The nanobody in this study covers a patch near the C-terminal end of its target, a formylmethanofuran dehydrogenase subunit E domain-containing protein from Armatimonadota. The surface combines strands and proline-containing loops with a few acidic side chains on nearby helices. Both the structures and the binding outcomes described here come from calculation, not experiment.

Target: MEEKALDWESIRGFHGHLGPWLVIGMKIGWAALEELKARPHFGIEVTAWCPDAPPPSCMVDGLQWSTGATYGKRNIVLKPSDAFRVQVRNKDTGETIVATLHPQTPANVKQWFDTLGDEASSQKVWNTPNDELFTLAPSVP

Starting nanobody: EVQLVESGGGLVQAGGSLRLSCVASGIDVAIRALAWYRQPPGNERDWVATITALRPSYADSVKGRFTVSRDNAKNTLYLQMNSLEPEDTATYYCWDDDSMIWGQGTLVTVSS

Structure prediction before any mutation:
Amino acid sequence: MEEKALDWESIRGFHGHLGPWLVIGMKIGWAALEELKARPHFGIEVTAWCPDAPPPSCMVDGLQWSTGATYGKRNIVLKPSDAFRVQVRNKDTGETIVATLHPQTPANVKQWFDTLGDEASSQKVWNTPNDELFTLAPSVP
Amino acid sequence: EVQLVESGGGLVQAGGSLRLSCVASGIDVAIRALAWYRQPPGNERDWVATITALRPSYADSVKGRFTVSRDNAKNTLYLQMNSLEPEDTATYYCWDDDSMIWGQGTLVTVSS
């Protein structure tokens, strides 16, 4: 079974264009929701550590799209960092999952963008298995 | 401070097996997200395998041949490599996601 069709037009309408960092955020958000069995929109809190400028900060838009956590609902926050890490907490259970980009992922994404452009690099990220892009682990106290 | 020390690399013929070790200090192997990466000669570091409290995971190129595991009592991460191919020749590195620390690497050479 292959990937489900993604509504790229609605996504582009939201973000203004496509981009590989947007797609990374989308994949992380979907993976975290699945692992936590969390309700989207209201049942989660999202913290993203990444550089606080585009292109990498576009990951936050991807997280908003996939998880439904939004700036206006105050359940997503960006914390400036050289690391690329996303924490998602299930508000119903208290469980937390952390996604951490592989060290090579930011460089690989830049290379894909530089060689393929916005559209094709976004598709490349979408078609890359999650485990090749980031690690998921439960948060431990 | 976090330290990761790899060992177990060497020269092996194609089809052979090796087990790499990564002895950790300053962290608890049982609860960390730890990974193996490899850098083939003249190339960039590639992800090989990760182990977390949830599950292990593997790059497609090594699935079925490599197994990542840990011995919590020895605070050690392992990579069991079977059915080695010349394309597996690389320096193998241990990595801790949380501290973002690399080990020094151990060289694996697979001869045809």

Residues are numbered sequentially along each chain, without an antibody numbering scheme. In the starting model, CDR2 lies along the target's Thr135 to Pro138 and reaches Glu35 and Asp131. CDR3 meets the target's Arg85, Thr100, Pro103 and Thr135, while framework aromatics gather around its His102 and Pro103. Each variant is built on and compared with the parent, the best design up to that point.

## Variant 1: T52Q

T52Q is predicted to destabilize the complex severely. In the parent, CDR2's Thr52 rests against the target's Ala137, but with glutamine the model finds no reliable binding arrangement. A long polar side chain may be a poor replacement for a compact, branched one here.

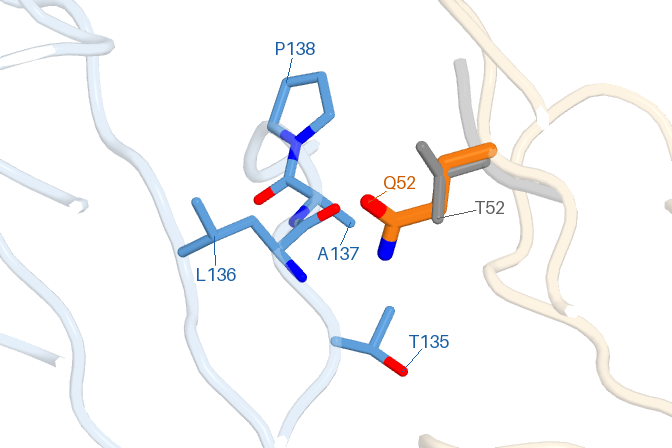
T52Q overlaid on the parent's pose near target Thr135 to Pro138, with the old side chain gray, the new one orange and target residues blue. Dashes in these pictures mark polar contacts in a single prediction; the text follows the consensus of the predictions, so the two can differ.

## Variant 2: T52V+L54F+R55I

With T52V+L54F+R55I, predicted affinity decreases sharply, and the nanobody's placement becomes uncertain. Valine resembles Thr52 in shape, but phenylalanine enlarges Leu54, which fits against the target's Glu35, Leu136 and Pro138. Isoleucine cannot keep Arg55's salt bridge to that same glutamate. Any of the three could contribute.

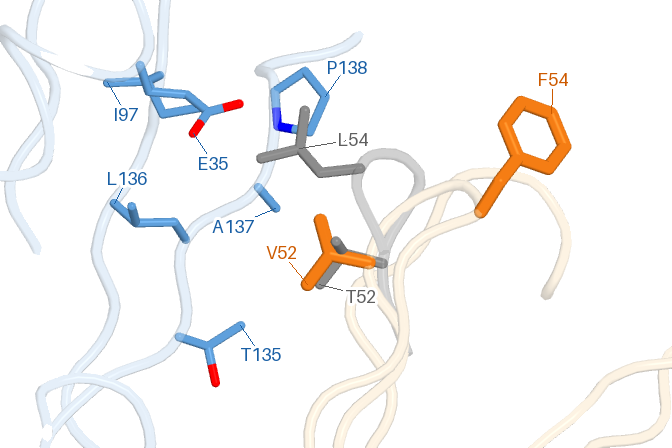
L54F and T52V on the parent's pose, beside target Glu35, Ala137 and Pro138.

## Variant 3: D97I+D98R

D97I+D98R is strongly disfavored by the calculation, which yields no dependable complex. CDR3's Asp97 hydrogen bonds to the target's Thr135, touches Thr100 and makes a backbone hydrogen bond to Arg85, a residue that Asp98 only grazes. Removing two negative charges and adding a positive one near this target arginine may be unfavorable.

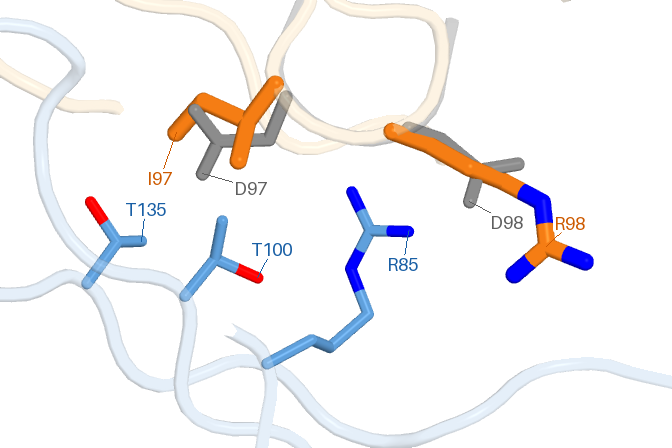
D97I and D98R on the parent's pose, with target Arg85, Thr100 and Thr135.

## Variant 4: T50S+T52W+L54I

T50S+T52W+L54I is predicted to bind far more weakly. The parent's Thr50, Thr52 and Leu54 line the target stretch from Thr135 to Pro138, and the variant has no well-defined position there. Crowding by tryptophan is plausible, though the two subtler substitutions cannot be cleared.

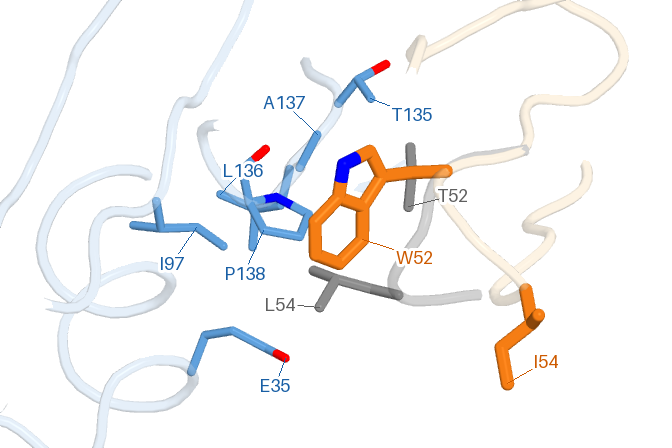
T52W and L54I on the parent's pose, along target Thr135 to Pro138.

## Variant 5: R32H+A53R+D98Q

R32H+A53R+D98Q is predicted to boost binding. In CDR1, Arg32 had no persistent partner, whereas histidine lies against the target's Val140. Gln98 also reaches that valine, and Arg53 keeps alanine's contact with the target's Pro138. Better coverage of this terminal loop may explain the gain, and all three substitutions enter the parent.

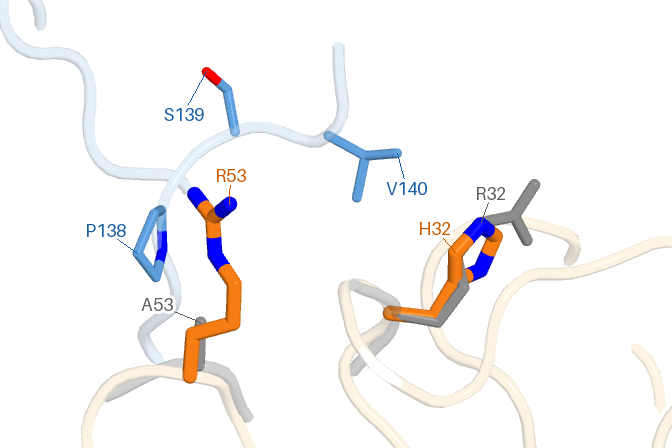
A53R and R32H beside target Pro138, Ser139 and Val140.

## Variant 6: A33T

A33T is predicted to diminish binding greatly. CDR1's Ala33 only brushes the target's Thr135 and Ala137, while threonine presses on Ala137. The binder's Asp97 trades its Thr135 contacts for bonds to the target's Arg85 and Thr100, and Arg53 leaves the target's Pro138. The extra bulk seems to shift the interface, at a cost that new polar bonds do not repay.

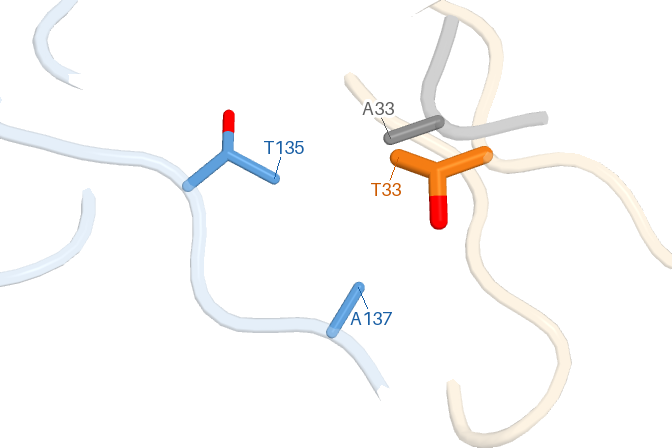
A33T next to target Thr135 and Ala137.

## Variant 7: T52K+R55K+W95Y

Predicted affinity decreases steeply for T52K+R55K+W95Y, and no trustworthy arrangement emerges. Lys52 brings a long, charged chain to the target's Ala137. Lys55 retains a positive charge for the target's Glu35 but changes its reach, and Tyr95 offers the target's Pro103 a smaller ring than tryptophan. Their effects cannot be separated.

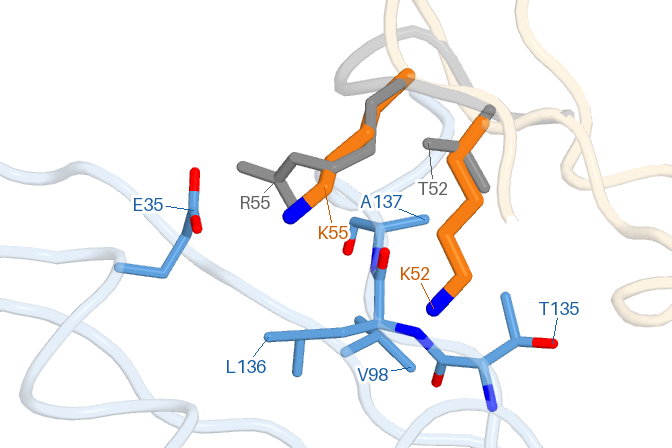
T52K and R55K on the parent's pose, near target Glu35 and Ala137.

## Variant 8: W95M

On its own, W95M is heavily disfavored by the calculation. CDR3's Trp95 sits against the target's Pro103, and with methionine the model cannot place the nanobody with confidence. Proline rings pair well with aromatic faces, so a flexible hydrophobic chain probably cannot stand in for the broad indole.

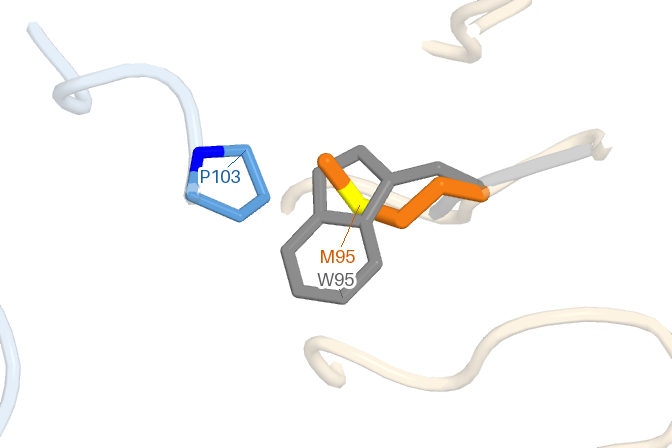
W95M on the parent's pose at target Pro103.

## Variant 9: S57K

S57K leaves predicted affinity essentially unchanged. Lysine keeps the contact that CDR2's Ser57 makes with the target's Asp131 and adds a salt bridge. The binder's Asp60 also stops crowding the like-charged target Glu132. The cost of desolvating and ordering a lysine may cancel these benefits, and the parent keeps serine.

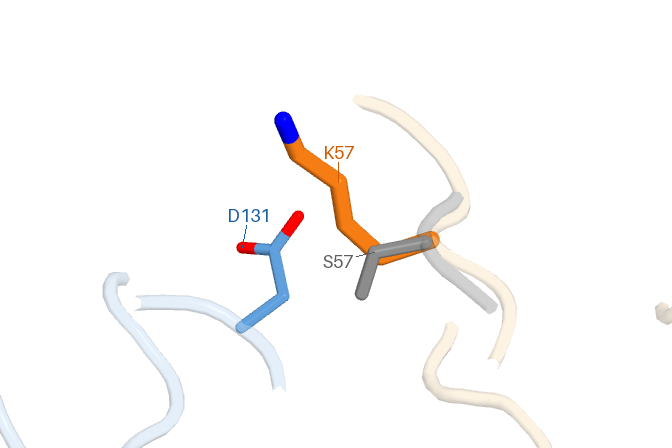
S57K beside target Asp131.

## Variant 10: R55F

R55F is predicted to destabilize the complex profoundly. Phenylalanine cannot reproduce the salt bridge from Arg55 to the target's Glu35, and the binding mode becomes unclear. This single substitution suggests that the charge pair helps anchor CDR2.

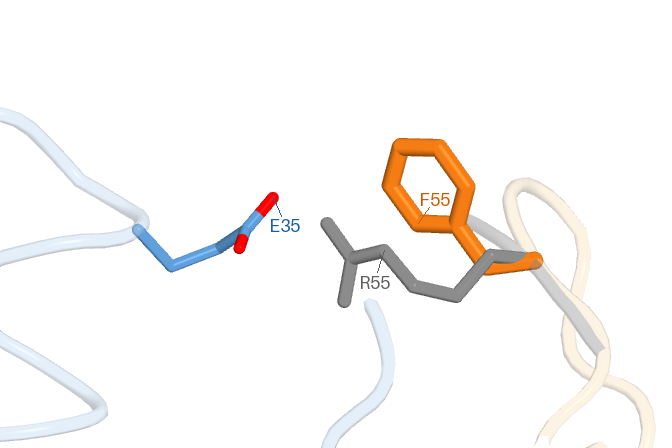
R55F on the parent's pose, with target Glu35.

## Variant 11: T50I+R53H+D97F

T50I+R53H+D97F is predicted to bind much more weakly, with no settled placement. The parent's Thr50 and Asp97 both touch the target's Thr135, so enlarging both could overfill that space. Histidine also shortens the side chain facing the target's Pro138, leaving the cause ambiguous.

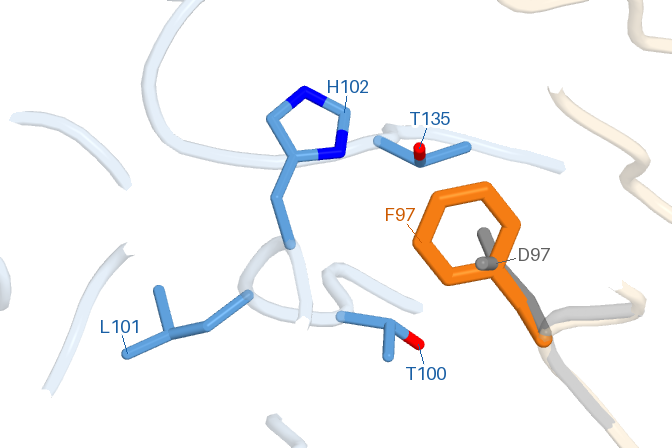
D97F on the parent's pose, near target Thr100, His102 and Thr135.

## Variant 12: R53L+L54R

R53L+L54R brings a large decrease in predicted affinity. In the parent, Arg53 touches the target's Pro138, and Leu54 nestles against its Glu35, Ala137 and Pro138. Swapping them preserves composition but gives no convincing complex, perhaps because a charged group lands where leucine's nonpolar surface is needed.

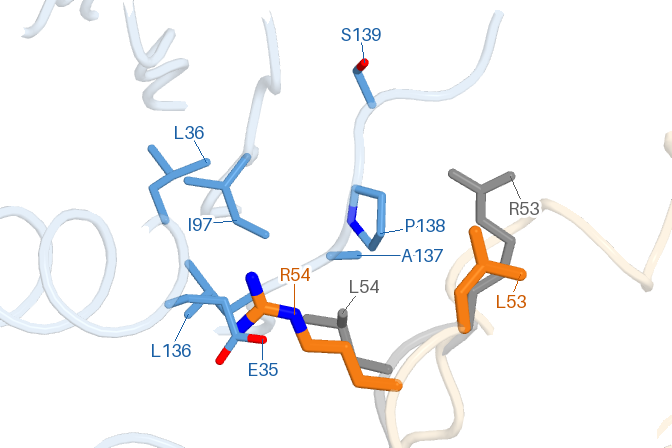
L54R and R53L on the parent's pose, around target Glu35, Ala137 and Pro138.

## Variant 13: R53A

The reversion R53A is predicted to diminish binding. Alanine still touches the target's Pro138, though CDR3's Met100 loses contact with the target's Ala83. This isolates a contribution from Arg53, whose longer chain may cover the loop better and steady the nanobody's orientation.

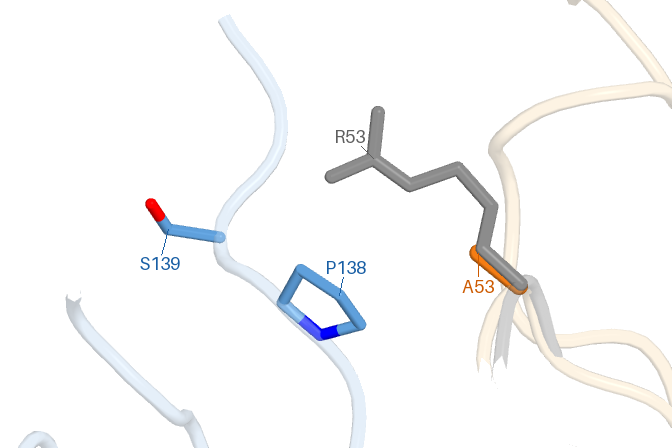
R53A beside target Pro138 and Ser139.

## Variant 14: T52I+Q98N

T52I+Q98N is disfavored by the calculation. Ile52 keeps the contact with the target's Ala137, and Asn98 stays on its Val140 while adding a hydrogen bond to the Pro138 backbone. The framework gains contacts too, but Thr50 leaves the target's Thr135, and Leu54 leaves its Glu35 and Pro138. Loosening of CDR2 may outweigh the additions.

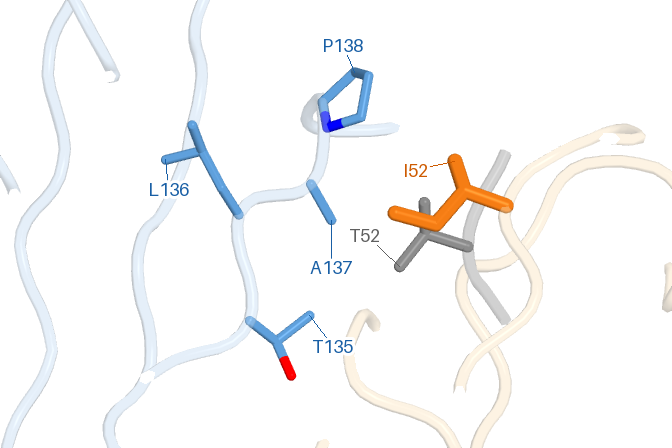
T52I along target Thr135 to Pro138.

## Variant 15: A59Y

A59Y is predicted to stabilize the complex. Ala59 in CDR2 has no lasting target contact, but tyrosine extends to lie against the target's Glu132. The binder's Asp60 also no longer sits close to that glutamate. Added contact and reduced repulsion could both help, and Tyr59 joins the parent.

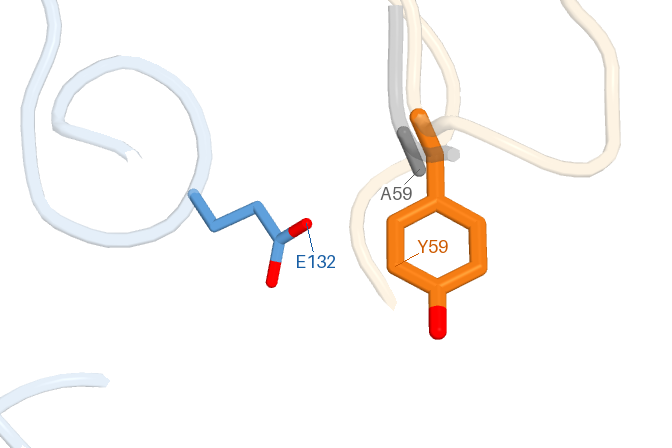
A59Y beside target Glu132.

## Variant 16: Y59E

With Y59E, predicted affinity decreases markedly. Glutamate gives up tyrosine's contact with the target's Glu132, and the binder's Asp60 is again close to that residue. This acidic patch appears to suit a neutral ring far better than another carboxylate.

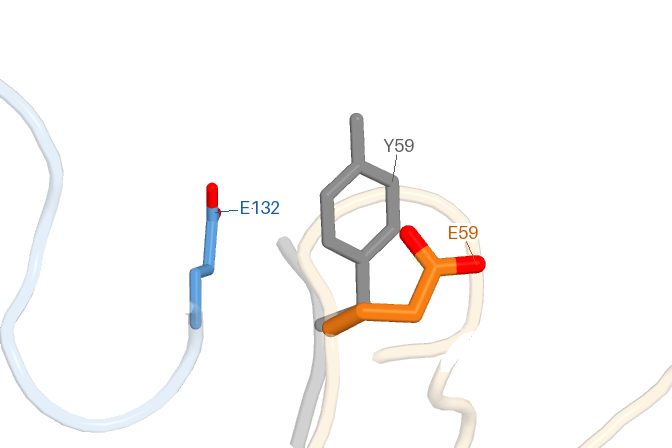
Y59E near target Glu132.

## Variant 17: A30G+D97V

A30G+D97V is predicted to bind more tightly. Position 30 in CDR1 has no steady target contact before or after. Val97 gives up aspartate's hydrogen bond to the target's Thr135 but keeps the backbone bond to Arg85 and still touches Thr100 and Thr135. A small nonpolar group may suit those threonines' methyl groups, although glycine could contribute through loop shape. Both are carried forward. Since Asp97 is dispensable here, variant 3 may have suffered from Arg98 or isoleucine's larger size.

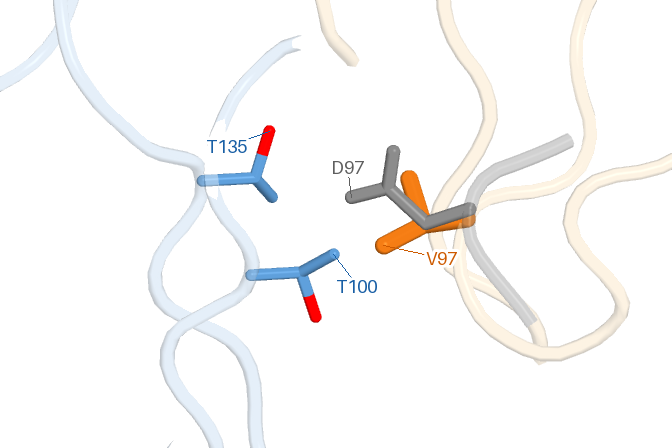
D97V with target Thr100 and Thr135.

## Variant 18: L54K+W95K

L54K+W95K is predicted to diminish binding drastically, leaving no credible bound arrangement. Lysines replace Leu54, against the target's Glu35 and Pro138, and Trp95, against its Pro103. Any attraction to the glutamate apparently fails to offset the loss of nonpolar surface, though the two substitutions cannot be judged separately.

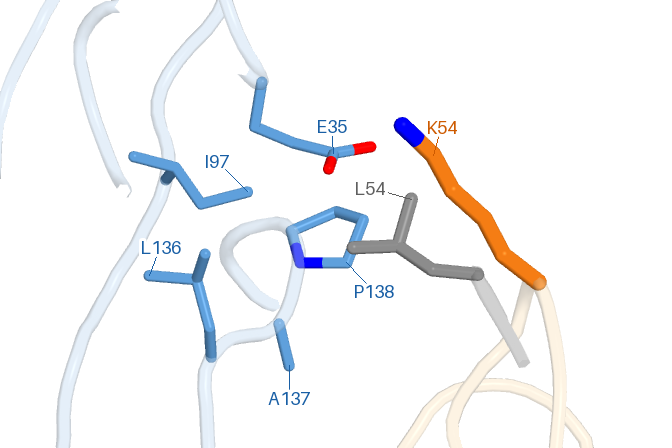
L54K on the parent's pose, near target Glu35 and Pro138.

## What the target wants

The best design is variant 17, which carries A30G+R32H+A53R+A59Y+D97V+D98Q. Its interface is modelled with confidence, and it is predicted to bind far more tightly than the starting nanobody.

Final nanobody: EVQLVESGGGLVQAGGSLRLSCVASGIDVGIHALAWYRQPPGNERDWVATITRLRPSYYDSVKGRFTVSRDNAKNTLYLQMNSLEPEDTATYYCWDVQSMIWGQGTLVTVSS

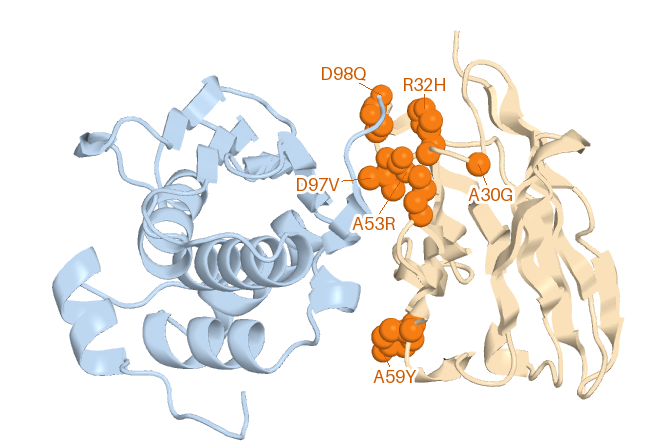
The final complex, with the target pale blue, the nanobody pale orange and side chains that differ from the start as orange spheres.

The predictions favor aromatic cover for the target's His102 and Pro103. Trp95 is the tested contributor, while the framework's Tyr37, Trp47 and Trp102 surround the site but were never varied. Along the target's Thr135 and Ala137, they favor compact side chains: Ala33, Thr52 and, with less direct evidence, Val97. Beside these, Leu54 supplies nonpolar contact with the target's Pro138, although it was only replaced in combinations, and Arg55 pairs with the target's Glu35.

Toward the edges, the calculation favors extending contact. Arg53 covers the target's Pro138 and, in the final model, hydrogen bonds to the Ser139 backbone. His32 and Gln98, introduced together, meet the target's Val140, and Tyr59 lies against its Glu132.

The predictions argue against adding bulk at binder positions 33 and 52, giving up Trp95 or Arg55, and placing an acid at position 59. They also caution against trusting a new bond by itself, since an added salt bridge or hydrogen bond can leave predicted binding unchanged, or accompany a loss when existing contacts slip.